# Side-chain recognition at the surface of a DUF2190 domain-containing protein

The target was a DUF2190 domain-containing protein.

Target sequence: MTTPILTKAFRAGEKISGFLIVKANEDGTVGLAKAKTDKILGAANAVGAESGDMLDIDQAGWSEVRCGANVAFGDLLTSDANSCAVVAAAGDRILGVAIKDGAAGDVIPFRVM

Starting minibinder sequence: MSAKEMVELAKKVAKNMLKNGMITKEEYEEALKEIEEAEKTTDPSTTTTRADNIMRRMMKKVQ

Modelled complex:
Amino acid sequence: MTTPILTKAFRAGEKISGFLIVKANEDGTVGLAKAKTDKILGAANAVGAESGDMLDIDQAGWSEVRCGANVAFGDLLTSDANSCAVVAAAGDRILGVAIKDGAAGDVIPFRVM
Amino acid sequence: MSAKEMVELAKKVAKNMLKNGMITKEEYEEALKEIEEAEKTTDPSTTTTRADNIMRRMMKKVQ
């Protein structure tokens, strides 16, 4: 049995490279997350999007993200200034949960929350 | 992900959330109890679904 997958498309307000964390912009487009307090929507897939193009973001299930630092299985994740996943603390906006260990630069799977 | 791995993930998430101050000790103990009950089911898909739902519920509390 698998968890249902829900994917939604958003318009990119800037160029978004694959596996980077994205946030909601005030104008309804998505942009690169730059801080742990941004309104994190998820991670871009491997394809990413050019400015003005549609970007699919998984809303449930599993996805993949680039790490900005060491993370471990079971860590809650948030965004660093480079739109990469780092371990979250209380008060941070949460991307999801790491389901593999990763080092800076790695692309790992995570559970979308 | 196997049921065993999902249960392990749920337990680690709960432990990490307690450690990081995201949930209280009471919330942690309640989550652990629910995860252990899910672990006792004989159907791996039921175990996986229940463990995932427990994690999702905990995460909603901190969003």

All structures and effects on binding described here were computed, not measured.

## 1. M6A and L9M

When M6A and L9M were introduced into the starting binder, the first parent, predicted binding weakened. Both positions lay in helix 1. M9 touched the same target residues as leucine had (F73, V97 and I99), but A6 lost contact with target W62, which binder M1 picked up. Either the shorter A6 or the more flexible M9 could have been responsible, and neither was kept.

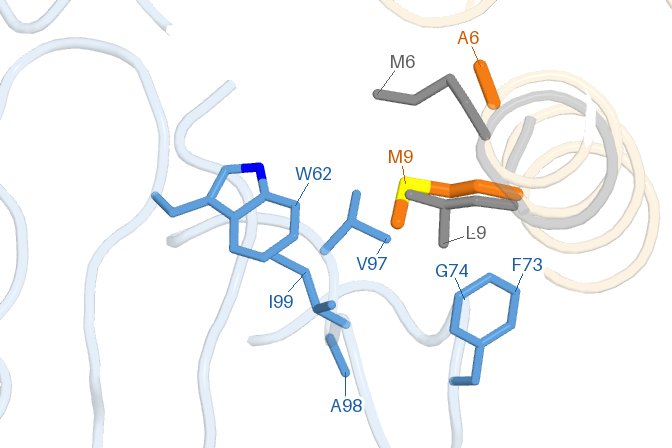
L9M and M6A near target W62, F73, V97 and I99, with old side chains gray, new ones orange and target residues blue. Throughout, dashed lines are the polar contacts of just the one model drawn; the text counts only contacts that most of the models share.

## 2. M59V

Introduced into helix 3, M59V was a predicted improvement. Methionine had rested against target L76, I94, V97 and M113; valine kept all but V97, while binder K12 gained contact with target G74. A compact, less flexible side chain probably suited this hydrophobic patch better. This variant became the parent.

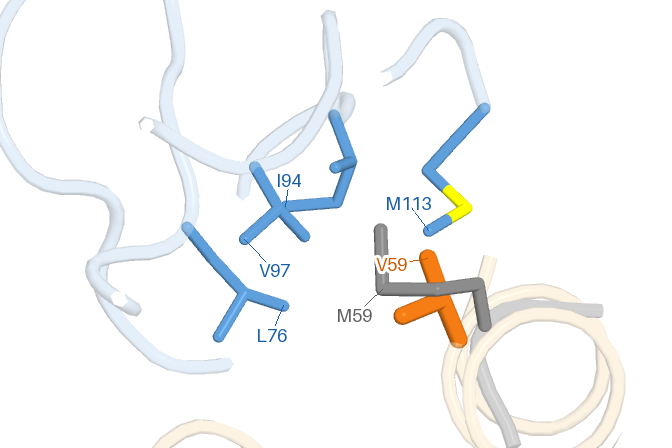
M59V with target L76, I94, V97 and M113.

## 3. E27D

When it came to E27D, predicted binding stayed where it was. Neither acidic side chain at this helix 2 position made a lasting contact with the target, so the parent was retained.

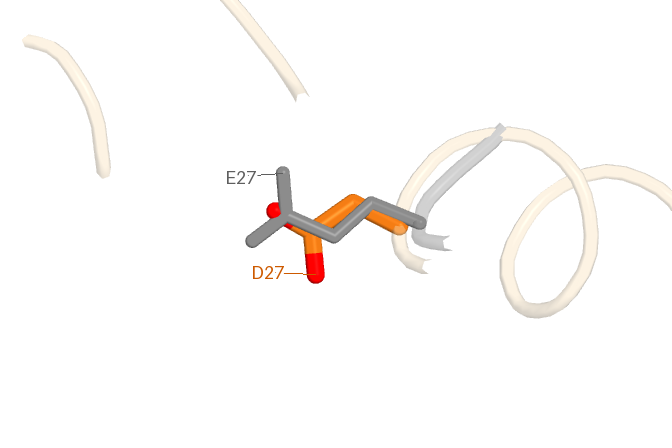
E27D, with no target residue close enough to be drawn.

## 4. L9N and V59A

As for L9N with V59A, the binder ended up with far weaker predicted binding. N9 kept target F73 but lost V97 and I99, while A59 kept target L76 but lost I94 and M113. New hydrogen bonds to the target backbone, from binder R56 and V62, did not compensate. The loss of nonpolar packing on two helices was the likely cause, though each mutation's share was unresolved. Both were discarded.

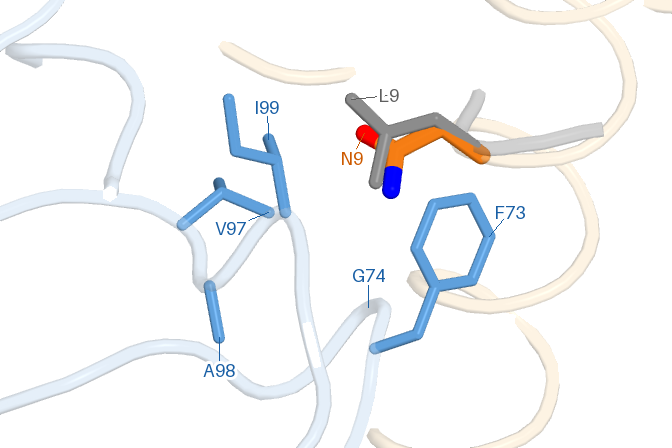
L9N with target F73, V97 and I99.

## 5. N20A and R56V

With N20A and R56V in place, the binder was predicted to outbind the parent. In helix 3, R56 had held a positive charge near target R111. Valine removed that charge while still touching target M113, and binder K60 gained a hydrogen bond to the M113 backbone. In helix 1, N20 had only grazed target A88 and A90, and alanine grazed just A90. Relief of repulsion was a plausible explanation, although neither mutation was tested alone. Both were carried into the new parent.

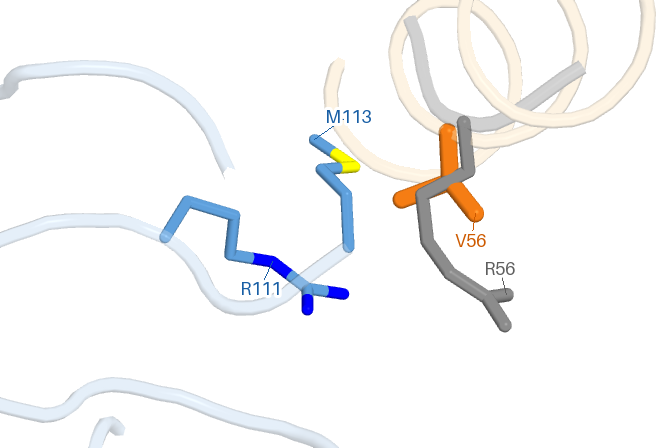
R56V beside target R111 and M113.

## 6. V59Q

When V59Q was introduced, predicted binding weakened sharply. Glutamine kept target M113 but lost L76 and I94, and binder M55, V56 and K60 all lost interactions with M113. A polar amide appeared poorly suited to this nonpolar patch, so valine stayed.

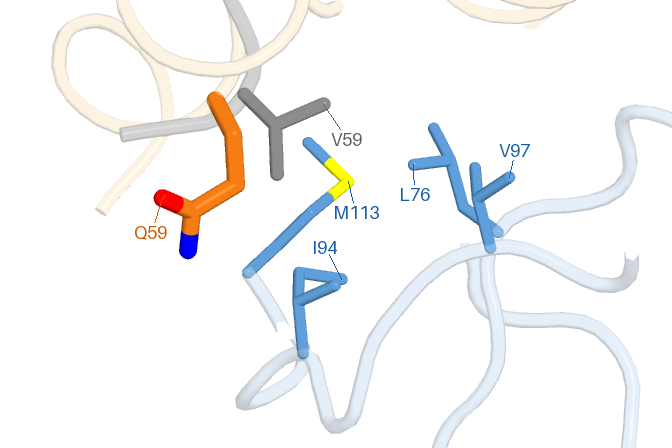
V59Q with target L76, I94, V97 and M113.

## 7. E5D and V56S

Introduced together, E5D and V56S were a neutral change for predicted binding. In helix 1, either acid at position 5 merely brushed target F73. S56 gave up valine's packing against target M113, and binder K60 lost its hydrogen bond there. This tolerance suggested that avoiding a positive charge at position 56 mattered more than packing. The parent was unchanged.

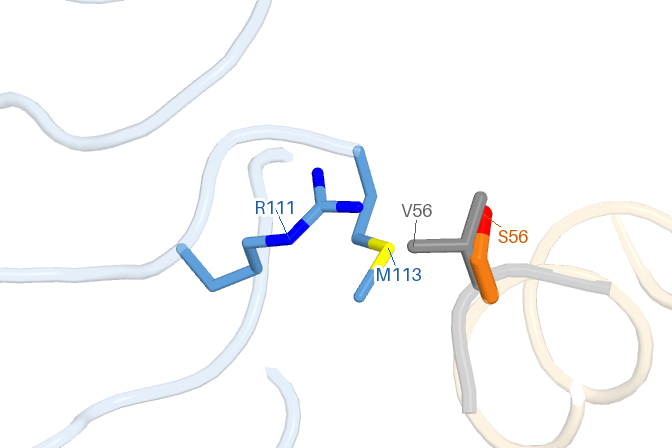
V56S beside target R111 and M113.

## 8. Q63Y

When it came to Q63Y, at the binder's C-terminus, predicted binding got worse. Glutamine had lain against target I94 and hydrogen-bonded to its backbone. Tyrosine touched both I94 and M113 but bonded to the M113 backbone instead, while binder K60 lost its bond to that residue. The ring may have fitted poorly here, since other variants shed these hydrogen bonds without a predicted penalty. Glutamine was retained.

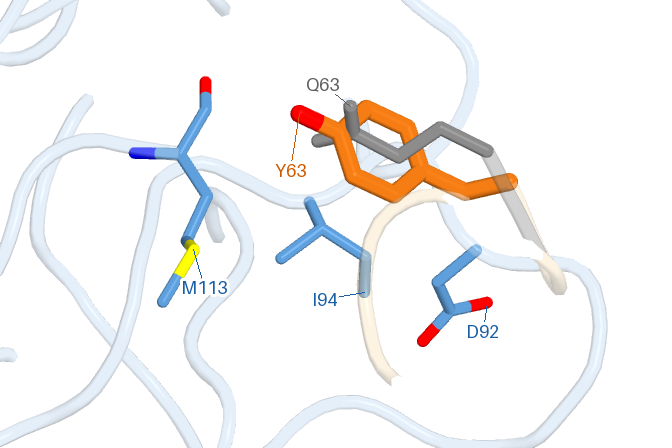
Q63Y with target D92, I94 and M113.

## 9. M22W

As for M22W, the binder was predicted to bind about as well as before. From the loop after helix 1, methionine had covered target L76, A88, A89 and A90. Tryptophan extended this to G91, D92 and I94, but binder V59 lost contact with target L76. The wider coverage may have been offset by poorer packing nearby, and the mutation was not adopted.

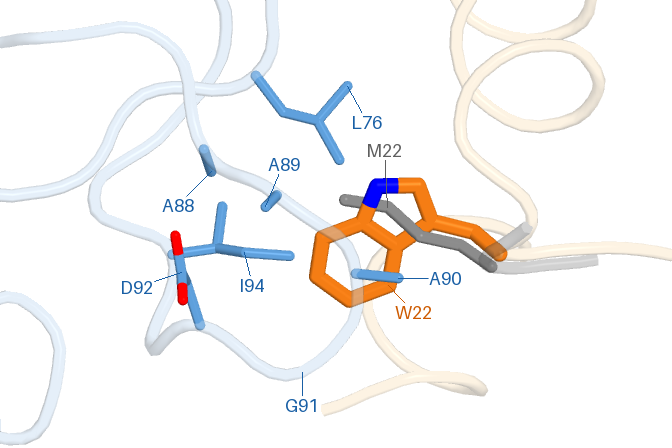
M22W with target L76, the A88 to D92 stretch and I94.

## 10. K60R

With K60R in helix 3, the binder was predicted to match the parent. Lysine had packed against target M113 and hydrogen-bonded to its backbone, whereas arginine only skimmed target Q59 and M113. The lysine interactions therefore seemed to contribute little, and the parent stood.

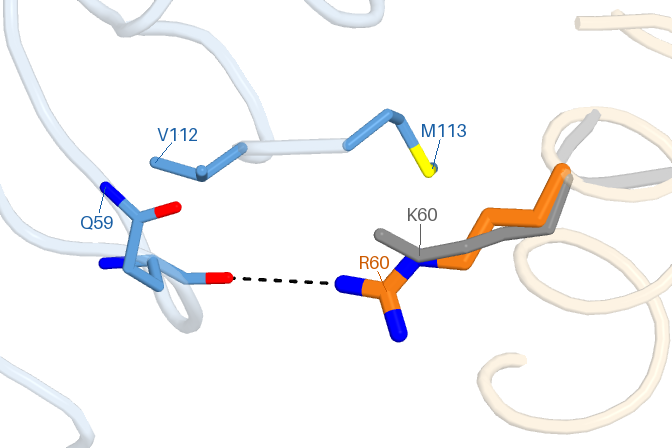
K60R near target Q59, V112 and M113.

## 11. L9F and Q63F

When L9F and Q63F were introduced, predicted binding fell steeply. F9 added target G74, A98 and R111 to leucine's contacts, but binder V13 lost target V97 and binder M1 lost target F73. F63 touched target I94 and M113 without glutamine's hydrogen bond. The rings may have crowded their neighbours, although their separate effects were unknown. Neither was kept.

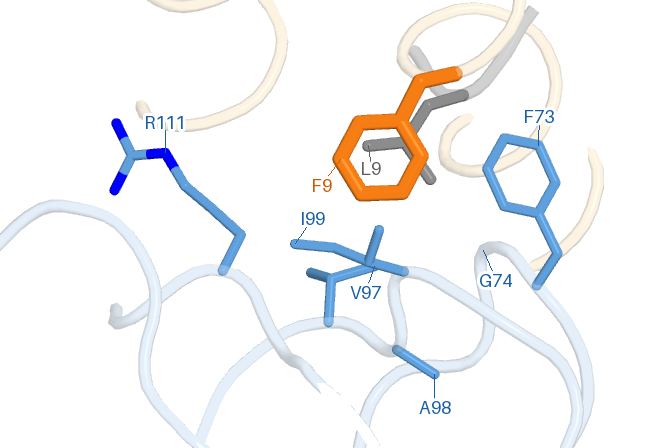
L9F with target F73, G74, V97, A98, I99 and R111.

## 12. V13S

Introduced into helix 1, V13S was neutral for predicted binding. Valine had sat against target G74 and V97, while serine only lightly touched these and L76. Some contacts elsewhere lapsed, including the hydrogen bond from binder K60, but binder M55 gained target V97 and R111, perhaps making up for the smaller side chain. The parent kept valine.

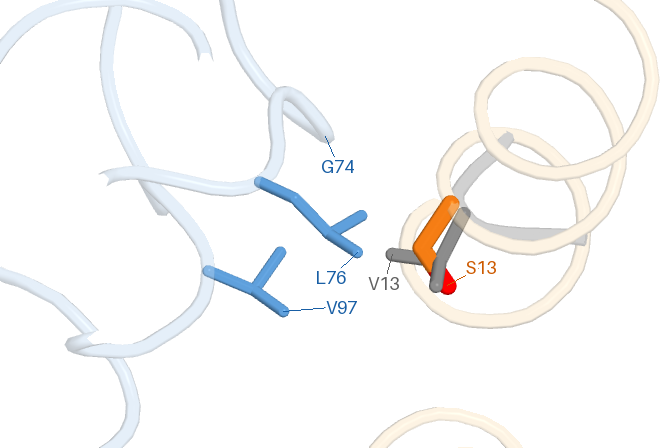
V13S with target G74, L76 and V97.

## 13. K60T

When it came to K60T, predicted binding held steady. Threonine lost lysine's interactions with target M113 and formed no persistent replacement, and binder Q63 lost its hydrogen bond to target I94. Neither backbone bond appeared essential. The mutation was not carried forward.

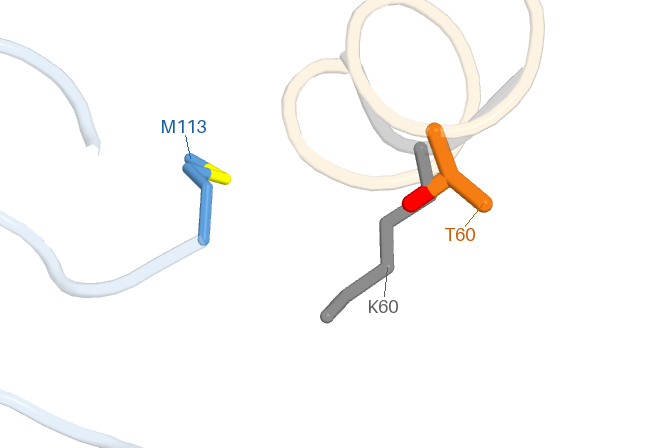
K60T near target M113.

## 14. V59N

As for V59N, the binder ended up with weaker predicted binding. Like glutamine, asparagine kept only target M113, losing L76 and I94, and binder M55, V56 and K60 again lost interactions with M113. Because asparagine is close to valine in size, the result pointed to polarity as a liability here. Valine remained.

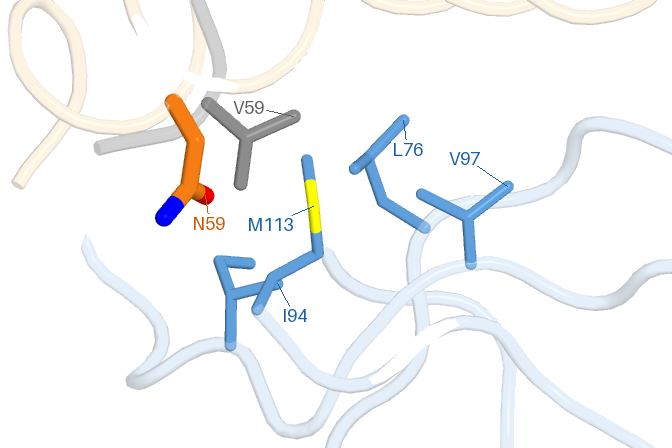
V59N with target L76, I94, V97 and M113.

## 15. L9I and M55I

With L9I and M55I in place, the binder was predicted to fall far short of the parent. I9 still touched target F73, V97 and I99, and I55, in helix 3, still touched target M113, so the contacts did not explain the loss. Branching next to the backbone may have altered the fit of either helix. Both mutations were dropped.

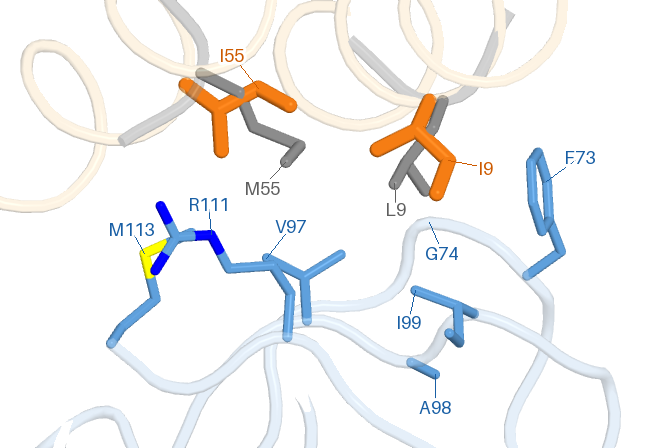
L9I and M55I with target F73, V97, I99, R111 and M113.

## 16. V13F and V59M

When V13F and V59M were introduced, predicted binding weakened greatly. F13 left target G74, kept V97 and reached L76 and M113, while M59 kept target I94 and M113 but lost L76. Binder L9 lost target V97, binder M22 lost target L76, and binder N16 lost its hydrogen bond to target D75. The two larger side chains probably competed for space. Methionine had already scored below valine at position 59, so F13 could not take all the blame. The parent was retained.

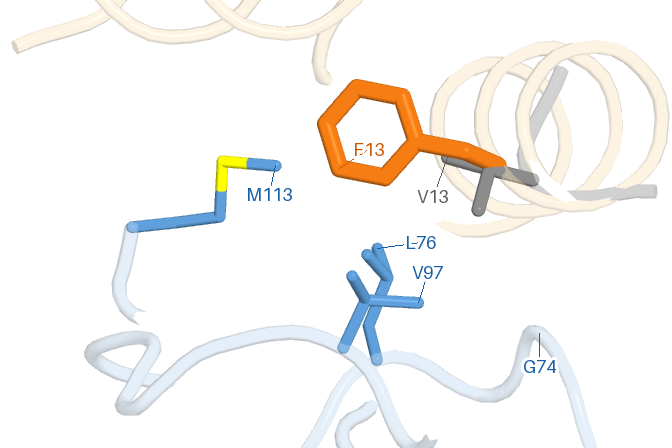
V13F with target G74, L76, V97 and M113.

## What the predictions favored

The best design came from variant 5. It carried N20A, R56V and M59V, and was predicted to bind far better than the starting binder, with a confidently modelled interface.

Final sequence: MSAKEMVELAKKVAKNMLKAGMITKEEYEEALKEIEEAEKTTDPSTTTTRADNIMVRMVKKVQ

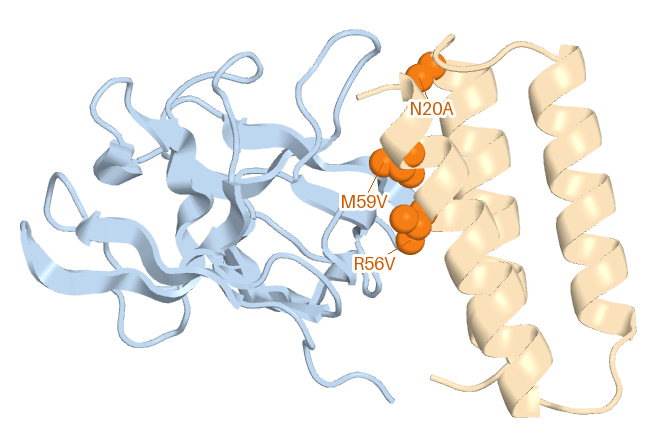
The final complex, with the target pale blue, the binder pale orange and side chains that differ from the start as orange spheres.

The predictions favored closely fitted nonpolar side chains over the widest coverage. Binder position 59 gave the clearest evidence: against target L76, I94 and M113, valine did better than methionine or either polar amide. On helix 1, L9 met target F73, V97 and I99. Every variant replacing it fared worse, though each also carried a second mutation. Binder M6 lay against target W62, M55 against target M113, and M17 and M22 against target L76, with M22 also covering the A88 to A90 loop.

Around this core, binder N16 hydrogen-bonded to target D75 and the G74 backbone, and binder D52 formed a salt bridge with target R111; neither binder residue was varied. Position 56, also near target R111, appeared to suit a small uncharged residue. Position 13 accepted valine or serine, while positions 22, 27 and 60 tolerated the substitutions tried.

The predictions argued against polar amides at binder position 59 and against replacing Q63 with an aromatic ring. Less certainly, because the evidence came from paired mutations, they disfavored a positive charge at position 56 and bulky rings at positions 9 and 13.